Target, a bacterial DUF5680 domain-containing protein: MRTFAHRLPPSCRTRQLEYRDGLFFYRGVYVGMGYFVGQEIVYYEDQPGWSMSYAGGVVPAISNRVEIGTIYIFLRMALRHVPADQPYRGPQLFRDGLYLYTNHSQGTLDDFSGHEIIACDQHKVYELQYAGGFLR

Starting binder, a nanobody (VHH): EVQLVESGGGLVQPGGSLRLSCAASGFTFDDYAMAWFRQAPGKEREFVAESIWEGATDYGASVVGRFTMSRDDSKNTVYLQMNSLRAEDTAVYYCAASLPPVPRGNLYYWGQGTLVTVSS

Backbone model:
């Protein structure tokens, strides 16, 4: 059973997230921390039906773990405000203090791509690209 | 294999204080975002606090200024110090863990919860 894979010390193992709700099963797999890449898959009746791939992270000039953690706490705050009709990442705009999250997407749930950015005091600190859609 | 066990809940009078603990095992604790949520009867689960490593701590608007979250990585434990408690804080409090940078901000491992009752 590897539904929530053991998180090993900094040996760079692939990380997994899984969630089941009725006939839907979600699996997310990613690697990295400051810069990361990954994929989400949603299954319906155990058949893969939708997926999104992504790549991005904190800008290279920021390597301090405290600063990276601060950026990621804000990212997770923004992602908690995801709109129901575009549930891939976060809202078009979310602001808290000096931090601004923006998300520019094209397409719809069946075939989409997008780009999210976090700025702190008008300087980019994080950026991620994503794309996905229904699987057939 | 991931286990989160909350403790420290109980009955407390309004204006009082209570400290919750959550013991974690089955994962590399210092790599995880740790969080507290609560669920009052008949209500949706509400975000209370979250801390990622040594980074910033985020608090829900209803508890900011009254609650303080801390973590002790050497003991694999997180704490929630709750001060100036009100009847509205009555809820089951859940410890939660999620690995950043999580592509989804709301996917967590959950504990079983500990009941806090604020009542005269």
């Amino acid at each position: 059973m590897r539904t929530f894979a053991h998180r090993l010390p900094p040996s760079c193992r692939t990380r997994q997230l899984e969630y089941r709700d009725g006939l839907f099963f979600y699996r997310g797999v990613y690697v990295g921390m400051g810069y990361f890449v990954g994929q989400e898959i949603v299954y319906y009746e155990d058949q893969p039906g939708w997926s999104m791939s992504y790549a991005g992270g904190v800008v290279p000039a920021i390597s301090n773990r405290v600063e990276i953690g601060t950026i990621y706490i804000f990212l997770r705050m923004a992602l908690r405000h995801v709109p129901a009709d575009q549930p891939y990442r976060g809202p078009q705009l979310f602001r808290d203090g000096l931090y601004l999250y923006t998300n520019h997407s094209q397409g719809t749930l069946d075939d989409f791509s997008g780009h999210e950015i976090i700025a702190c005091d008008q300087h980019k600190v994080y950026e991620l690209q994503y794309a996905g859609g229904f699987l057939r | 294999e991931v286990q989160l066990v909350e403790s420290g809940g109980g009955l407390v009078q309004p204006g009082g204080s209570l400290r919750l603990s959550c013991a974690a095992s089955g994962f590399t604790f210092d790599d995880y975002a740790m969080a507290w949520f609560r669920q009052a009867p008949g209500k949706e689960r509400e975000f209370v606090a979250e801390s990622i490593w040594e980074g910033a701590t985020d608090y829900g608007a209803s508890v900011v200024g009254r609650f303080t979250m801390s973590r002790d990585d050497s003991k694999n434990t997180v704490y929630l110090q709750m001060n100036s408690l009100r009847a509205e804080d009555t809820a089951v409090y859940y410890c939660a863990a999620s690995l950043p940078p999580v592509p989804r901000g709301n996917l967590y491992y959950w504990g079983q919860g500990t009941l806090v009752t604020v009542s005269s």

The site combined a helical face of the target, running from Arg65 to Arg80, with strands bearing Arg15, Leu17, Tyr30 and Glu40. In the starting design, the binder's CDR2 lay against the helical face, while CDR3 reached across to the strands. Residues are numbered sequentially along each chain, not by an antibody scheme. However reasonable they seem, all structures and binding effects described here were computed rather than measured.

## Variant 1: D30S

The replacement D30S, in CDR1, scored about level with the starting design, which remained the running best. Asp30 had hydrogen-bonded to the target's Arg65 through its backbone, and serine did the same. A main-chain bond needs no particular side chain, which probably explains the tolerance.

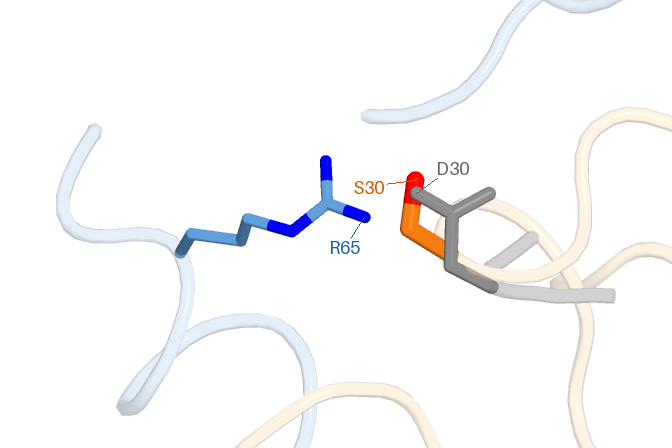
D30S beside the target's Arg65, with the old side chain gray, the new one orange and target residues blue. Only one of the repeated predictions is pictured each time, with dashes for its possible hydrogen bonds; the text follows the consensus of the predictions, so the two can differ.

## Variant 2: Y108W

Y108W, in CDR3, underperformed in silico and was not kept. Tyr108 had formed a hydrogen bond with the target's Arg76, whereas tryptophan only grazed Arg76 and Arg80. Tyrosine's hydroxyl can accept a bond from arginine, and the larger indole apparently offered nothing equivalent.

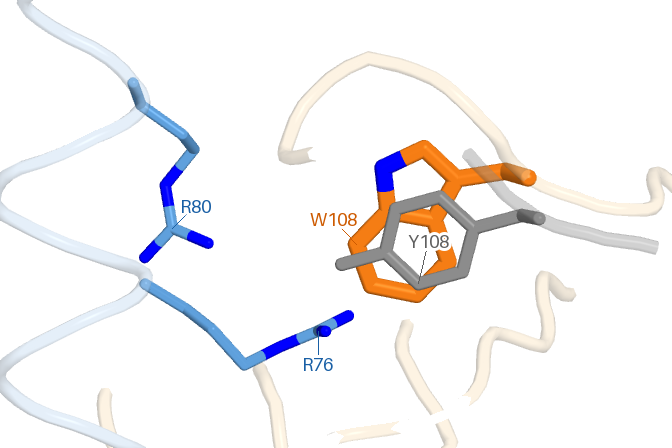
Y108W with the target's Arg76 and Arg80.

## Variant 3: R104V

The calculation favored R104V, in CDR3, and this variant became the running best. Arg104 had packed against the target's Tyr26 and Glu40, formed a salt bridge with Glu40, and hydrogen-bonded to the backbone of Pro87 and Tyr88. Valine kept only the packing against Glu40, while the binder's Leu99 gained contact with the target's Gln16. These contacts do not explain the gain, though burying a long, charged side chain may have cost more than its bonds repaid.

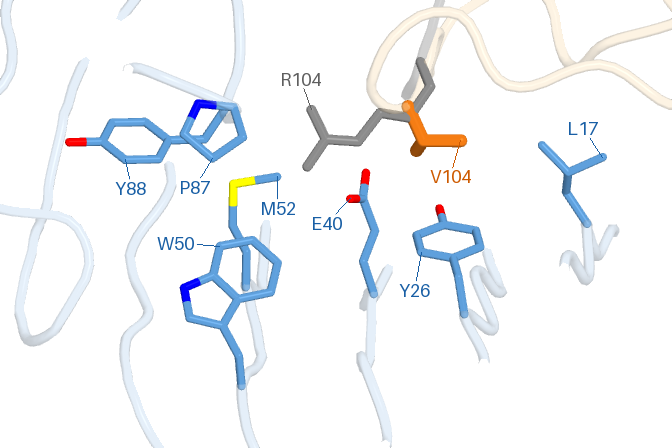
R104V among the target's Tyr26, Glu40, Pro87 and Tyr88.

## Variant 4: D58F

D58F, in CDR2, scored below the running best and was set aside. Asp58 had touched the target's Ile73 and formed a salt bridge with Arg80. Phenylalanine lay against the target's Met77 and Asp96 instead. The added hydrophobic surface seemingly could not replace a carboxylate paired with arginine.

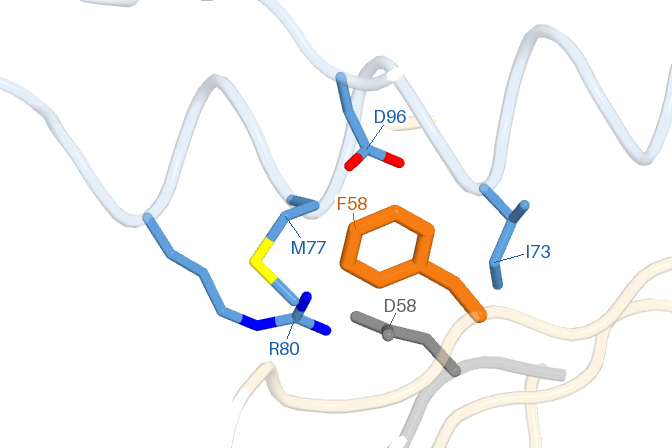
D58F with the target's Ile73, Met77, Arg80 and Asp96.

## Variant 5: E50A and L99V

Together, E50A in CDR2 and L99V in CDR3 were predicted to weaken binding greatly, and neither was kept. Glu50 had formed salt bridges with the target's Arg76 and Arg80, but alanine merely touched Ile73. Leu99 had rested on the target's Arg15, Gln16 and Tyr30, with a backbone bond to Arg76, while the shorter valine reached only Leu17. The pose shifted, and CDR1 lost its bonds to the target's Arg65. Either replacement, or both, could have been responsible.

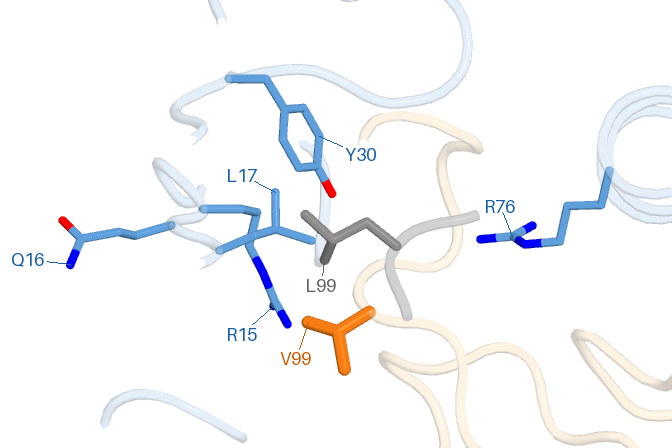
L99V with the target's Arg15, Gln16, Leu17, Tyr30 and Arg76.

## Variant 6: I52R

The predicted effect of I52R, in CDR2, was strongly negative, so isoleucine stayed. Ile52 had nestled against the target's Tyr72, Ile73 and Arg76. With arginine, the binder could not be placed reliably. A long cation was presumably ill suited to a largely hydrophobic patch bordered by the target's own positive charge.

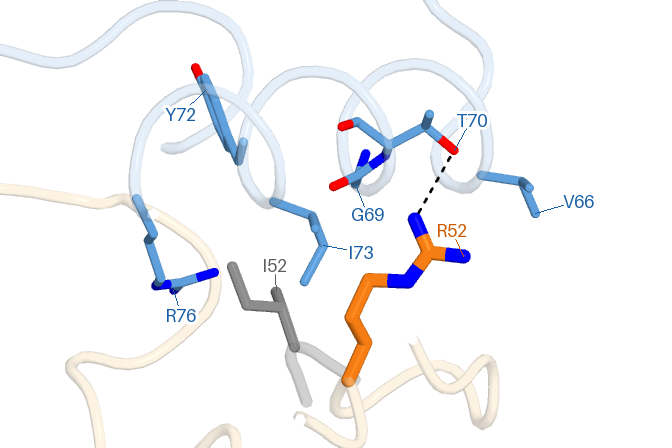
I52R near the target's Tyr72, Ile73 and Arg76.

## Variant 7: D31K

D31K, in CDR1, was disfavored by the calculation and discarded. Asp31 had made salt bridges with the target's Arg13, Arg15 and Arg65. Lysine gave these up and brought a positive charge close to Arg15, probably turning attraction into repulsion.

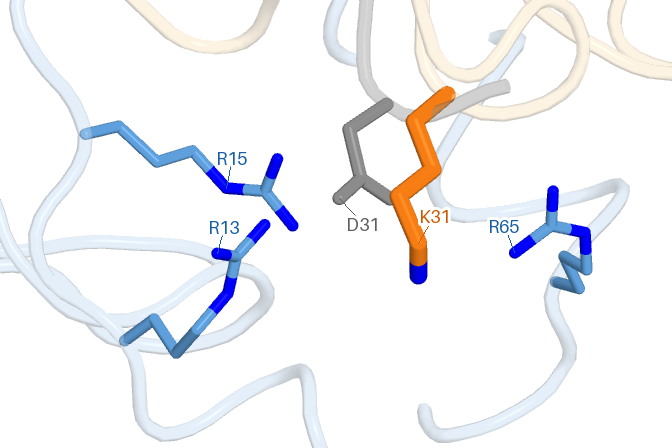
D31K with the target's Arg13, Arg15 and Arg65.

## Variant 8: V102R

V102R, in CDR3, made little predicted difference, and the running best was unchanged. Val102 had packed against the target's Tyr30 and Tyr54. Arginine lay along Arg76 and Leu79 instead, and its backbone bonded to the target's Arg89. Elsewhere, the binder's Asp31 lost its salt bridge to the target's Arg65. The gains and losses may have roughly cancelled.

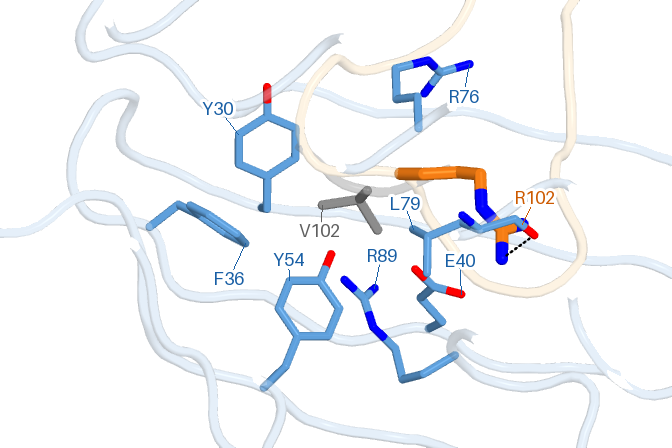
V102R with the target's Tyr30, Tyr54, Arg76, Leu79 and Arg89.

## Variant 9: I52K and P103K

The pairing of I52K in CDR2 with P103K in CDR3 scored far below the running best and was dropped. Ile52 had contacted the target's Tyr72, Ile73 and Arg76, and Pro103 had rested on Arg76 and Leu79. No dependable pose emerged with the lysines. Both added positive charge where the binder had met Arg76, but this variant could not separate their effects.

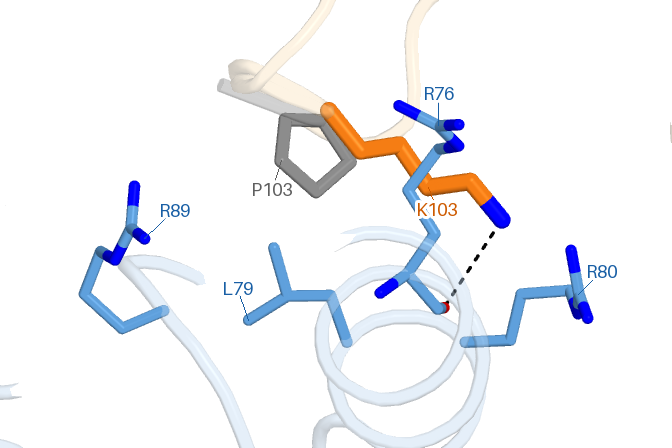
P103K near the target's Arg76, Leu79, Arg80 and Arg89.

## Variant 10: I52D and V104F

Combining I52D in CDR2 with V104F in CDR3 was heavily disfavored, and neither went forward. The binding mode became too uncertain to assign new contacts. Aspartate put a charge where isoleucine had covered the target's Tyr72 and Ile73, and phenylalanine added bulk where valine had touched Glu40. A negative charge at position 52 thus seemed no remedy, although the phenylalanine may have contributed.

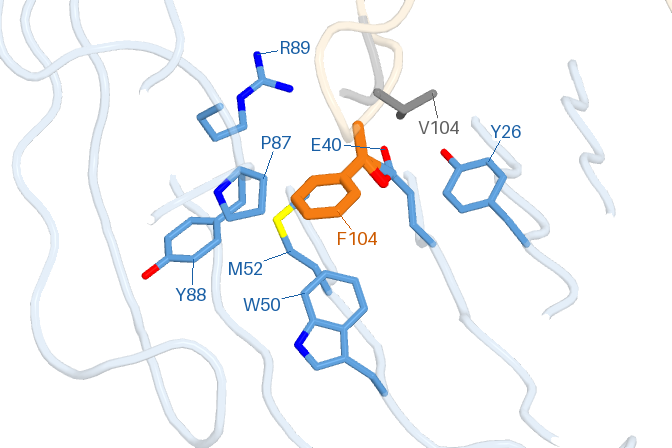
V104F with the target's Tyr26, Glu40, Pro87 and Tyr88.

## Variant 11: I52K

On its own, I52K underperformed by a wide margin and was not retained. Isoleucine's fit against the target's Tyr72, Ile73 and Arg76 again gave way to an unresolved pose. This lysine was therefore sufficient for a loss like that of variant 9, leaving the effect of P103K unknown. Every charged residue tried here had accompanied a large loss, suggesting a need for nonpolar packing.

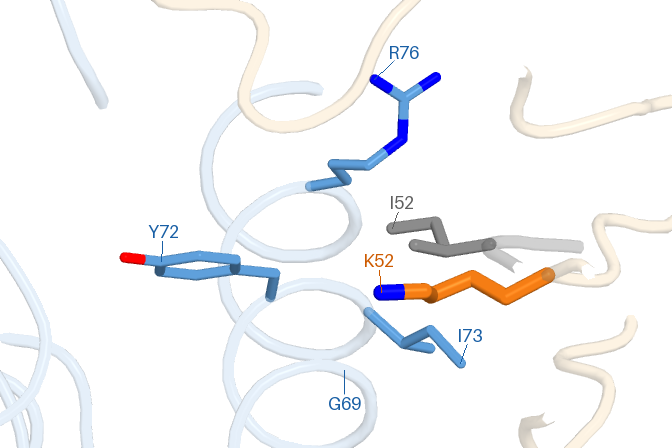
I52K with the target's Gly69, Tyr72, Ile73 and Arg76.

## Variant 12: V102I

V102I was predicted to strengthen binding and joined R104V in the running best. Valine had touched the target's Tyr30 and Tyr54, whereas isoleucine kept Tyr30 and exchanged Tyr54 for Leu17. Its extra carbon may have fitted this hydrophobic strand surface more snugly. Arginine, though longer still, had settled elsewhere without benefit.

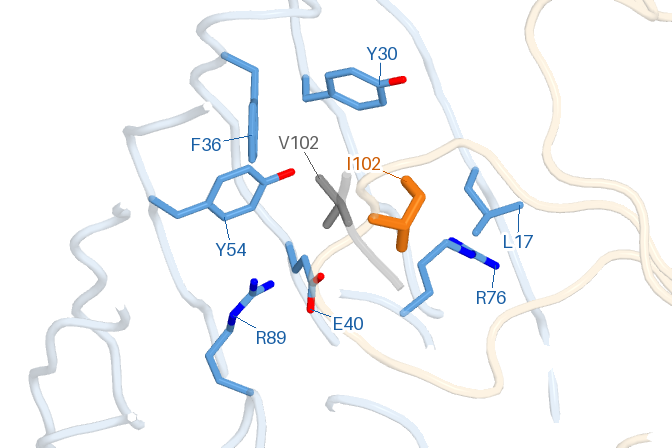
V102I with the target's Leu17, Tyr30 and Tyr54.

## Variant 13: D31E

D31E scored far below the new running best, so aspartate was retained. In that design, Asp31 packed against the target's Arg15 and formed a salt bridge with it. Glutamate paired with both Arg13 and Arg15 but lost the packing, and the binder's Ala33 lost contact with the target's Arg76. The contacts hardly account for so large an effect, but side-chain length evidently mattered as well as charge.

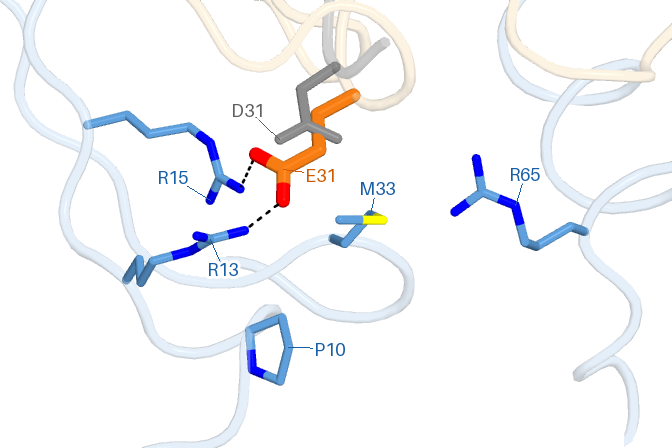
D31E with the target's Arg13, Arg15 and Arg65.

## Variant 14: L99E

For L99E the predicted effect was negative, and leucine stayed. Glutamate formed a salt bridge with the target's Arg15 but surrendered leucine's packing against Arg15, Gln16 and Tyr30. The binder's Pro101 also lost contact with that tyrosine, and its Glu54 lost a salt bridge to the target's Arg65. Nonpolar coverage here appeared to be worth more than a new ion pair.

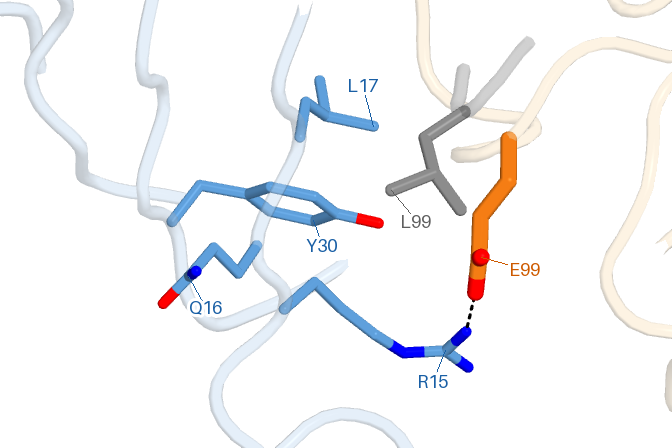
L99E with the target's Arg15, Gln16, Leu17 and Tyr30.

## Variant 15: A56G and D58N

The CDR2 replacements A56G and D58N together underperformed the running best and were left behind. Ala56 had only brushed the target's Thr70 and Ile73, and glycine brushed Ile73 alone. Asn58 preserved aspartate's packing against the target's Ile73 and Met77 and bonded to the Ile73 backbone, but the salt bridge with Arg80 became a hydrogen bond. Losing that charge would fit the D58F result, though glycine's flexibility could also have played a part.

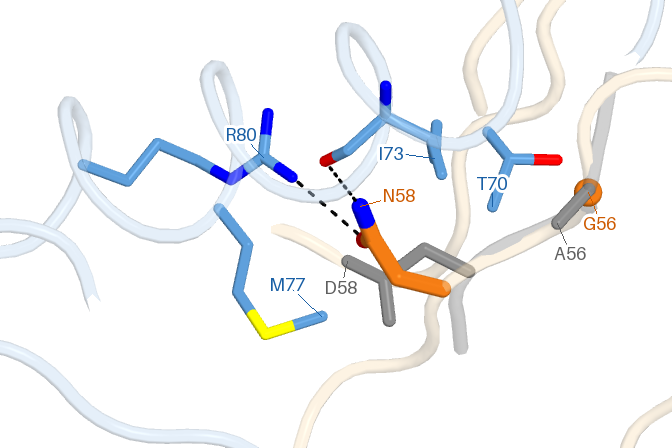
A56G and D58N with the target's Thr70, Ile73, Met77 and Arg80.

## Variant 16: P103G and N106D

With P103G and N106D, both in CDR3, the binder outperformed the running best in silico and took its place. Glycine, like the proline before it, made only glancing contacts around the target's Glu40, Leu79 and Arg89. Asn106 had skimmed the target's Arg80, whereas aspartate packed against Tyr19. The binder's Trp110 also reached Tyr19, and the backbone of its Pro100 bonded to the target's Arg76. Glycine may have let the loop settle, and aspartate may have suited the arginine-rich site, but neither was tested alone.

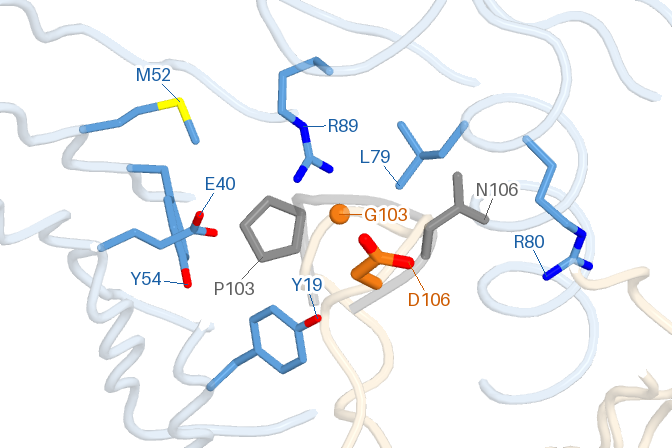
P103G and N106D with the target's Tyr19, Glu40, Leu79, Arg80 and Arg89.

## Variant 17: I102V and V104R

I102V and V104R, which restored the starting residues at both positions, were jointly predicted to weaken binding and were not adopted. In the running best, Ile102 touched the target's Glu40 and bonded through its backbone to Arg76, while Val104 packed against Arg76, Leu79 and Arg80. After the reversions, Val102 met the target's Leu17, and Arg104 lay against Pro87 and bonded to its backbone. The binder's Asp106 and Trp110 both lost the target's Tyr19. The result agreed with variants 3 and 12, without showing which reversion cost more.

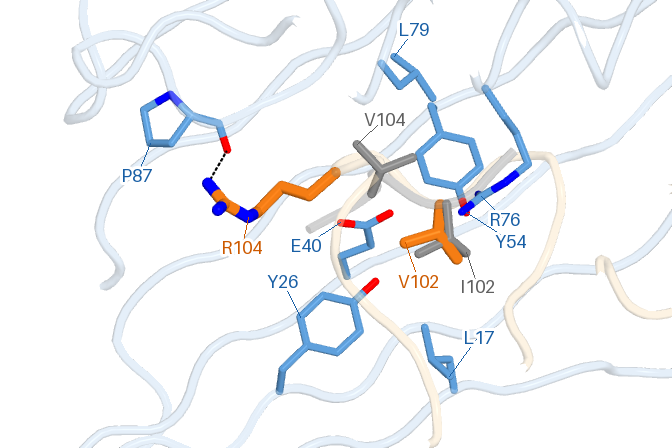
I102V and V104R with the target's Leu17, Glu40, Arg76, Leu79 and Pro87.

## The resulting design and the target's preferences

The best design overall was variant 16, carrying V102I, P103G, R104V and N106D. It scored far above the starting binder, and its interface was predicted with confidence.

Its sequence: EVQLVESGGGLVQPGGSLRLSCAASGFTFDDYAMAWFRQAPGKEREFVAESIWEGATDYGASVVGRFTMSRDDSKNTVYLQMNSLRAEDTAVYYCAASLPPIGVGDLYYWGQGTLVTVSS

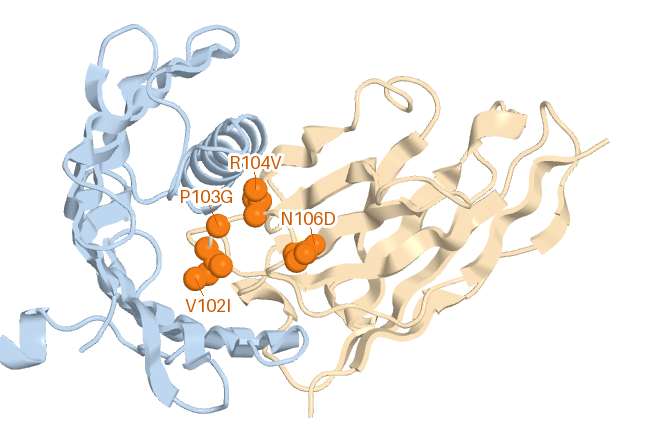
The final complex, with the target pale blue, the binder pale orange and side chains that differ from the start as orange spheres.

The predictions favored a binder that met the target's arginines with well-placed acids and covered its hydrophobic patches with aliphatic side chains. The binder's Asp31 paired with the target's Arg13 and Arg15, Glu50 with Arg76 and Arg80, and Asp58 with Arg80, although Glu50 was never changed alone. Tyrosine was preferred to tryptophan at binder position 108, where it bonded to the target's Arg76. Against the target's Tyr72 and Ile73, the calculation favored Ile52, beside the untested Trp53. In CDR3 it favored Leu99, Ile102 and Val104, with Gly103 and Asp106 supported only as a pair.

The predictions argued against charge at binder position 52, lysine or the longer glutamate at 31, loss of the acid at 58, an acid at 99 and arginine at 104. They favored a salt bridge only where the side chain also appeared to fit its surroundings.